Interviewer: The target is a DUF6415 family natural product biosynthesis protein from Streptomyces, or possibly one domain of it.

Target sequence: MGDSLRKSFIEDGVDEVLERILGWGAATLSPEETRNLVRALRPCLWPLVTDALHGAKGRPDDFLRQLVGAAFRLDAQGAATEFVPNESYARLLASLVSDLLDVVGDTADRGSA

Starting binder sequence: SSPEFERKRREVLEHSRRRLAEADDPELAEFIRDFIEDAEEVETLEELQEELADPARSRRRWLRRRR

Predicted structure:
């Protein structure tokens, strides 16, 4: 149940949000879009880190180590009681989730960085 | 040190310790412990924000300082 449930949740909502942001490149985020993006993606971040490290079987490469470190820092920032996300935070979060999904999804070419 | 700094540092440390307890991977656990040590040494809000915002710090700590 555990891993499949998280993967299904991610696929149902996150892909649509990521497609909007990543497909438009430098598109400006409204405050509502920023809040919705962060609300949708932040809860997925730590489960994705866990799944990506599990897939690496104790041998994460430098790229995955960078993703994990950045993801942990964003996760810690979001834990603060009075945290208010801004556009930069939301864009970085979307980028990290996208990269982690590629790692977890085990797509054909995870070496392309 | 300001009340905002002390509260934010405490919240970051409490969250990080919770993640450490959940970490199954030994290398992830080592990374989190190193981050906790760094965050405990931070003395100002500016330093805390730098520690949280600088991805290069994470990479240098994880790969050990040798260069």
């Amino acid at each position: 149940m555990g891993d499949s449930l998280r993967k299904s949740f991610i696929e149902d909502g996150v892909d649509e949000v990521l497609e909007r942001i990543l497909g438009w490149g430098a598109a400006t985020l409204s405050p509502e879009e920023t809040r919705n993006l962060v609300r949708a993606l932040r809860p997925c971040l730590w489960p994705l880190v866990t799944d990506a490290l599990h897939g690496a079987k104790g041998r994460p490469d430098d790229f995955l180590r960078q993703l994990v470190g950045a993801a942990f820092r964003l996760d810690a920032q979001g834990a603060a009681t009075e945290f208010v996300p801004n556009e930069s935070y939301a864009r970085l979060l979307a980028s990290l989730v996208s990269d982690l999904l590629d790692v977890v999804g085990d797509t054909a070419d995870r070496g392309s960085a | 040190s300001s009340p905002e700094f002390e509260r934010k540092r405490r919240e970051v440390l409490e969250h990080s310790r919770r993640r450490l307890a959940e970490a199954d991977d030994p290398e992830l656990a080592e990374f989190i412990r190193d981050f906790i040590e760094d965050a405990e040494e931070v003395e100002t809000l500016e330093e805390l924000q730098e520690e949280l915002a600088d991805p290069a710090r994470s990479r240098r700590r994880w790969l050990r300082r040798r260069r």

All structures here are models, so every effect on binding is predicted rather than measured.

What does the first step, H15->A in the binder's first helix, do?

Designer: It is expected to hurt. H15 hydrogen-bonds to target D75 and rests against it and target A76 and A79. Alanine probably leaves that patch uncovered, though the variant cannot be placed reliably.

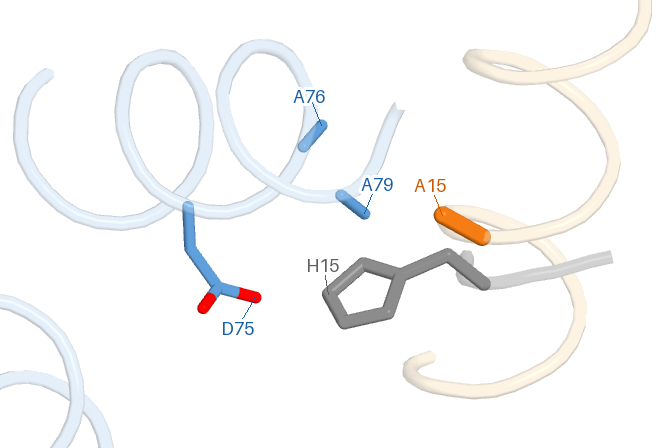
H15->A near target D75, A76 and A79, with the old side chain gray, the new one orange and target residues blue. Each close-up shows one of several predicted models, with close polar atoms joined by dashes; a bond that most other predictions lack is treated as absent in the text.

Interviewer: What about E11->S with H15->R?

Designer: The pair makes a poorer predicted binder. E11, also in the first helix, hydrogen-bonds to the side chain and backbone of target T81, which serine may be too short to reach. The binding mode is uncertain, and either replacement could be responsible.

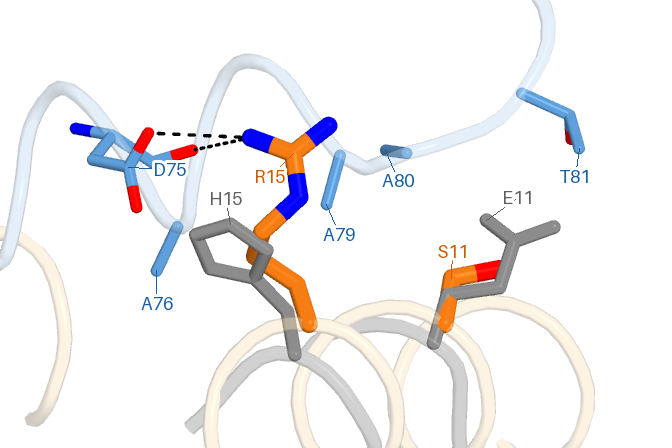
E11->S and H15->R near target D75, A76, A79 and T81.

Interviewer: And R19->Q with L63->Q?

Designer: They are predicted to be harmful. R19, further along that helix, lies against target W46 and F72 and forms a salt bridge with target D75, which neutral glutamine cannot do. Loop residue L63 has no lasting target contact. That suggests position 19 matters more, but no dependable pose emerges.

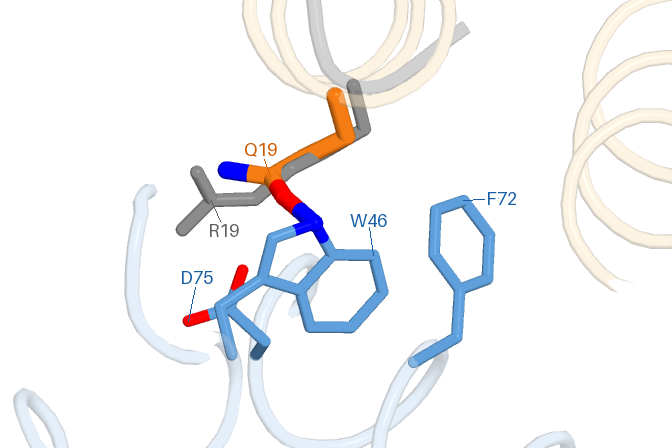
R19->Q near target W46, F72 and D75.

Interviewer: How does R19->M fare alone?

Designer: It gives a much poorer predicted binder. Methionine is long and flexible but uncharged, so losing the salt bridge is a plausible cause. The model again leaves the binder's placement unresolved.

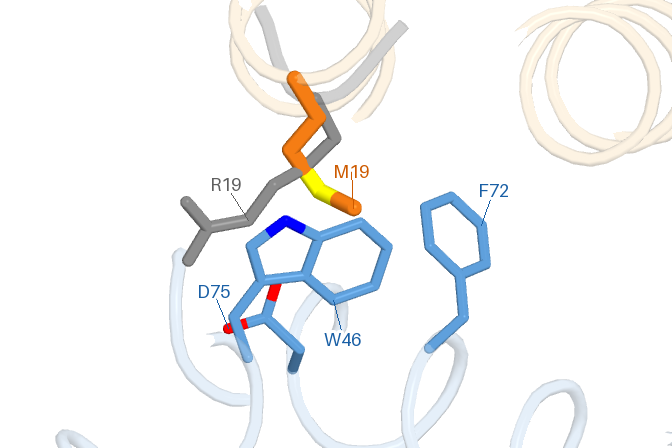
R19->M, laid onto the earlier design's pose, near target W46, F72 and D75.

Interviewer: Next is D25->H, in the loop after the first helix.

Designer: This is expected to help, and it becomes the running best. Aspartate touches target L53, while histidine reaches both L53 and target P60. Binder E22 also gains contact with target W46. A largely neutral ring probably suits these nonpolar neighbors better than a carboxylate.

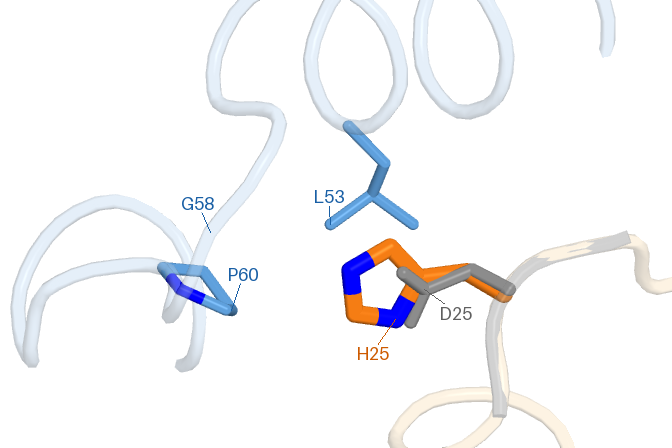
D25->H near target L53 and P60.

Interviewer: What happens with F35->E, in the second helix?

Designer: It is predicted to be very harmful. F35 sits against target F72. Glutamate keeps that contact and adds a salt bridge with target R73, while binder E22 loses target W46. The new charge pair apparently cannot repay the loss of an aromatic ring beside F72.

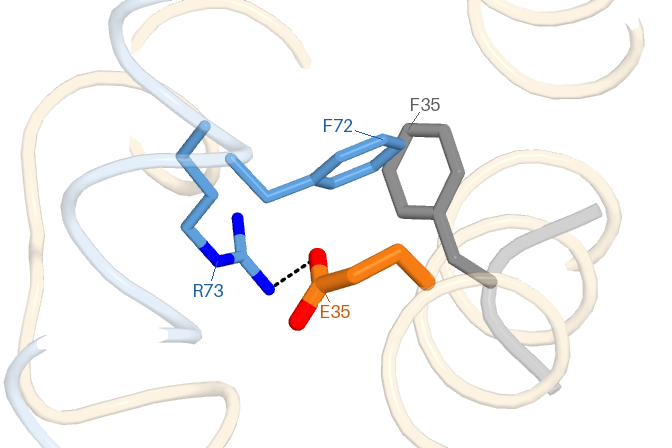
F35->E near target F72 and R73.

Interviewer: How does H15->A do now that H25 is present?

Designer: The result is again a poorer predicted binder. Alanine loses target D75 and A76 and only grazes target A79. The binder shifts, and its E22, S58 and W62 lose their contacts with target W46, R73 and R65 respectively. Position 15 seems to help seat the whole binder.

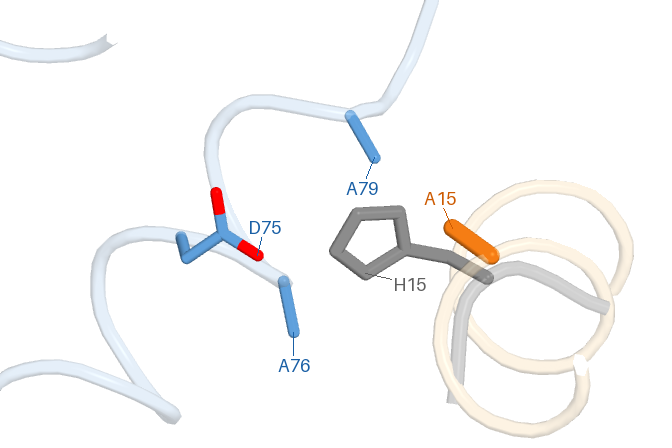
H15->A near target D75, A76 and A79.

Interviewer: And R19->M on this running best?

Designer: It is expected to hurt here too. Methionine still touches target W46, but gives up target F72 and the salt bridge with target D75. Arginine seems to do two jobs, covering aromatic rings and pairing with an acid.

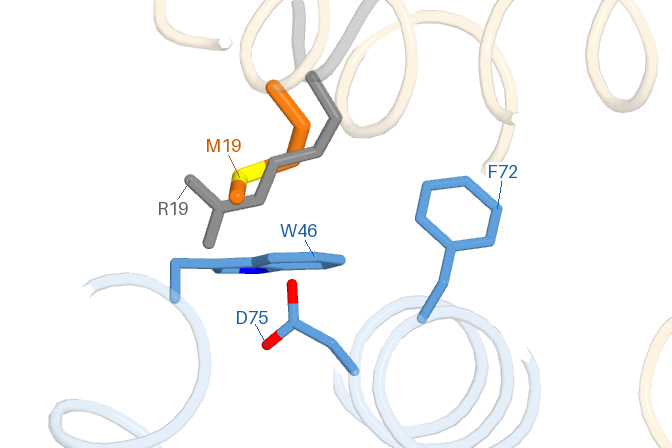
R19->M near target W46, F72 and D75.

Interviewer: What does H15->F do?

Designer: It yields a better predicted binder and is carried forward. Phenylalanine gives up the hydrogen bond to target D75, but still covers target D75, A76 and A79 and also reaches target F72. Binder E11 loses some contact with target T81. Covering this patch with a nonpolar ring appears to be worth more than the hydrogen bond.

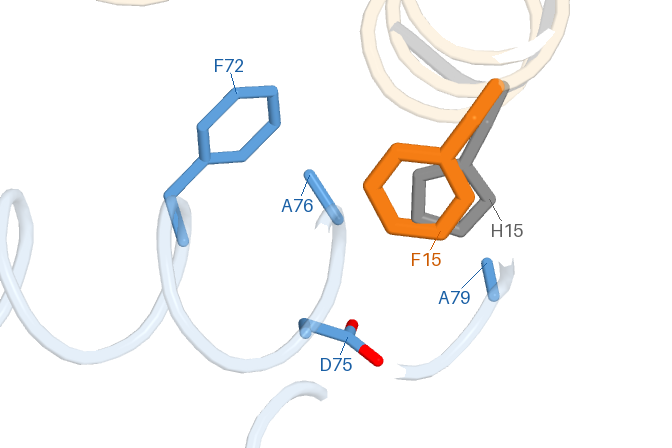
H15->F near target F72, D75, A76 and A79.

Interviewer: The next step combines F35->Y and R57->N.

Designer: Together they are expected to hurt badly. Tyrosine keeps phenylalanine's contacts with target F72 and R73 and adds target A76. In a binder loop, R57 brushes target R73, while asparagine makes no lasting contact. Burying the new hydroxyl may be costly, but the contacts offer no clear explanation, and neither replacement is isolated.

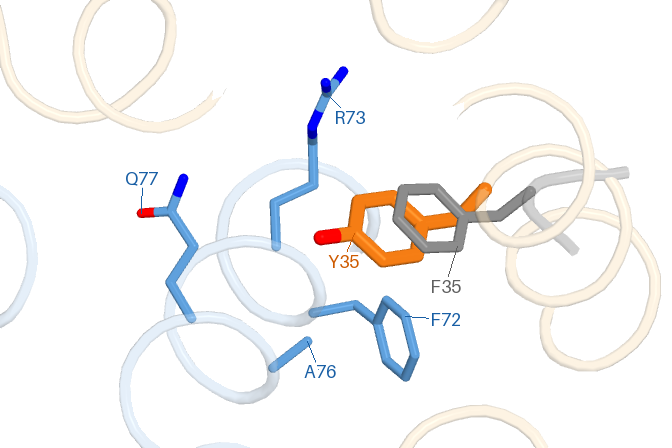
F35->Y near target F72, R73 and A76.

Interviewer: What about D24->F with L52->Q?

Designer: That is a far poorer predicted binder, with no reliable placement. Loop residue D24 hydrogen-bonds to target H54, which phenylalanine's side chain cannot do. L52, in the third helix, leans on target Q77 and makes a backbone hydrogen bond to it. Disturbing either site could account for the decline.

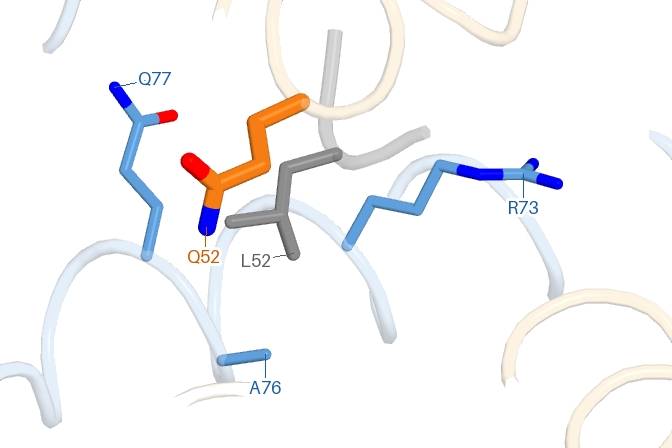
L52->Q near target R73, A76 and Q77.

Interviewer: And F31->P, in the second helix?

Designer: It is predicted to do considerable harm. F31 lies over target G69 and F72, whereas proline only skims target V68 and G69. Proline also lacks the backbone NH that helices use for hydrogen bonding, so it may distort the helix as well as uncover F72.

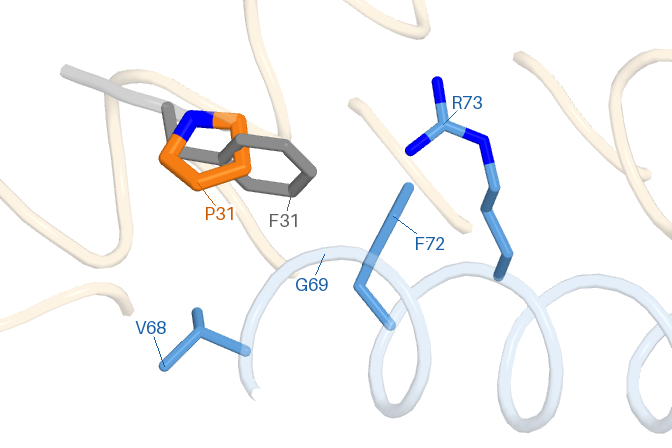
F31->P near target V68, G69 and F72.

Interviewer: How does H25->D with A53->G turn out?

Designer: The pair is expected to hurt. H25 here touches target L53 and H54, and aspartate keeps only L53. Glycine removes binder A53's faint contact with target Q77. The pose moves, and binder F15 loses target F72. This fits the earlier preference for histidine, although glycine's flexibility could contribute.

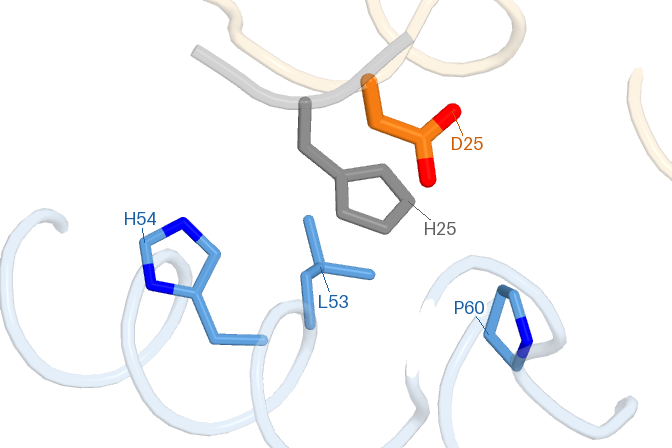
H25->D near target L53, H54 and P60.

Interviewer: What follows from L28->V with R66->L?

Designer: A much poorer predicted binder. L28, in the second helix, spans target W46, V49 and L53, while the shorter valine reaches only W46. Replacing binder R66, near the chain's end, removes a positive charge close to target R59 and R65, which should be favorable. I therefore suspect the lost hydrophobic contact, without being able to separate the effects.

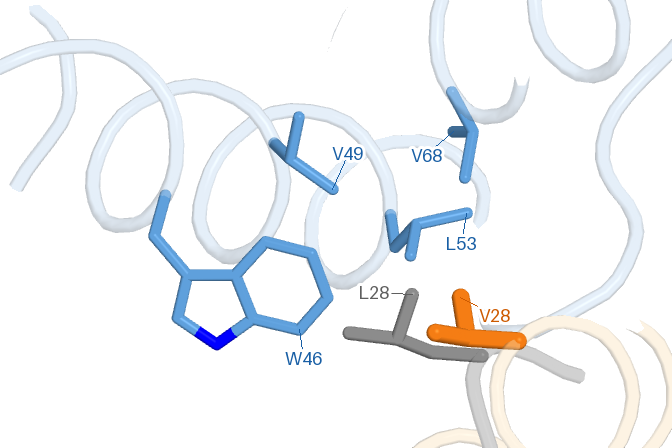
L28->V near target W46, V49 and L53.

Interviewer: And E11->Q with F15->Q?

Designer: They are predicted to be strongly harmful. Q11 preserves the hydrogen bonds to target T81. Q15 hydrogen-bonds to target D75 and touches target A79, but loses the ring's contacts with target F72 and A76. That points to position 15, though E11's lost charge may also matter.

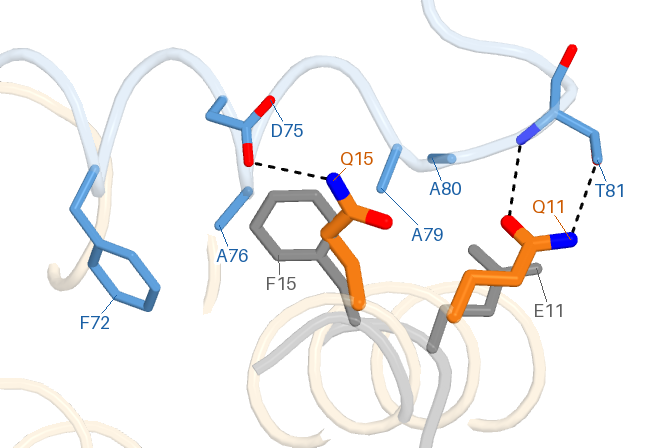
E11->Q and F15->Q near target F72, D75, A76, A79 and T81.

Interviewer: What do F31->L and Q49->E do?

Designer: They are predicted to be helpful, and both enter the running best. Leucine retains target G69 and F72 and adds target V68. Binder position 49, in the third helix, has no lasting target contact either way. Binder E11 regains closer contact with target T81, and binder R66 no longer sits near the like-charged target R65. Leucine may fit more snugly, but the credit belongs to the pair.

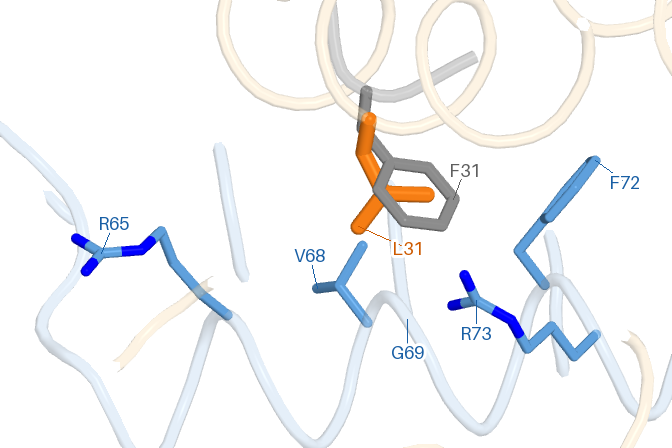
F31->L near target V68, G69 and F72.

Interviewer: How does F15->R compare?

Designer: It is a poorer predicted binder. Arginine forms a salt bridge with target D75 and touches target A79, but no longer covers target A76. Binder I32 also loses target W46. As with glutamine, a polar link to D75 seems an inadequate substitute for a ring.

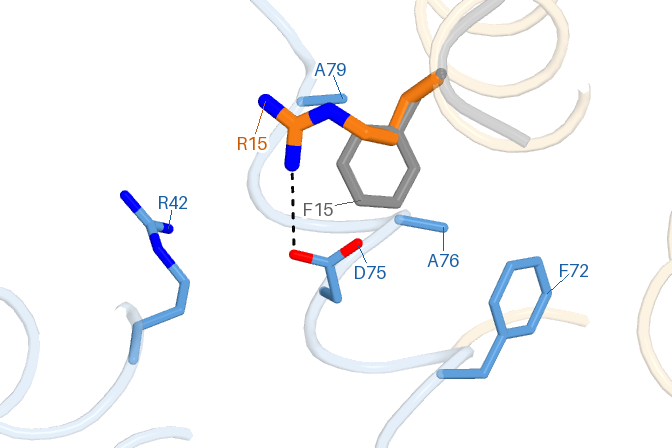
F15->R near target D75, A76 and A79.

Interviewer: And L52->Q by itself?

Designer: It is expected to hurt a great deal. Leucine contacts target A76 and Q77, with a backbone hydrogen bond to Q77. Glutamine touches target R73 and Q77 but loses A76 and that bond. The site appears to favor a nonpolar side chain, so this replacement could explain the decline when it accompanies D24->F.

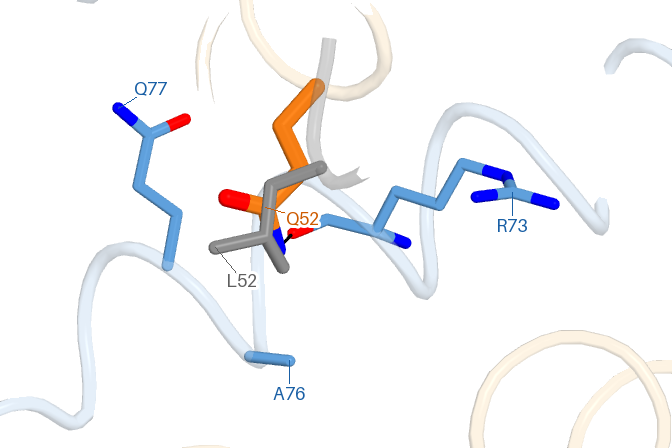
L52->Q near target R73, A76 and Q77.

Interviewer: What about V12->M with W62->S?

Designer: These make a far poorer predicted binder. Position 12, in the first helix, only grazes target A76 as either residue, and loop position 62 has no lasting target contact before or after. The contacts do not explain this, though an effect on the binder's own fold is possible.

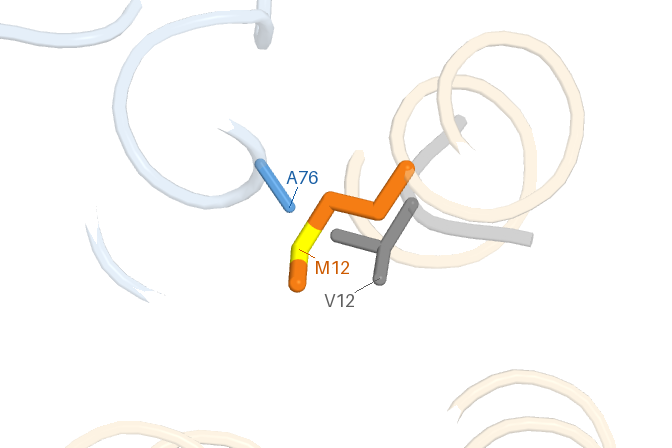
V12->M near target A76.

Interviewer: Which design is best overall?

Designer: The one carrying H15->F, D25->H, F31->L and Q49->E. It is a far better predicted binder than the start, and its interface is modeled with confidence.

Final binder sequence: SSPEFERKRREVLEFSRRRLAEADHPELAELIRDFIEDAEEVETLEELEEELADPARSRRRWLRRRR

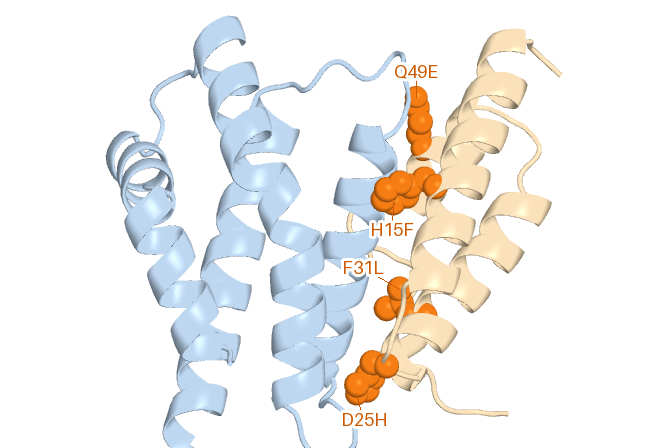
The final complex, with the target pale blue, the binder pale orange and side chains that differ from the start as orange spheres.

Interviewer: What does this target want from a binder?

Designer: The predictions favor nonpolar cover across its helical face. Binder L28, L31, I32 and F35 supply that over target W46, V49, L53, V68, G69 and F72. Position 15 does best with phenylalanine over target D75, A76 and A79, position 52 with leucine against target A76 and Q77, and position 25 with histidine beside target L53 and P60.

Among the polar contacts, the predictions favor arginine at binder position 19, which both touches the aromatic rings and pairs with target D75. The best design also keeps binder E11 bonded to target T81 and binder D24 to target H54, though neither is replaced alone.

They argue against alanine at 15, proline at 31, glutamine at 52 and, less certainly, a shorter side chain at 28. They also discourage trading a ring at 15 or 35 for a salt bridge: in both places the charge pair forms, yet predicted binding is poorer.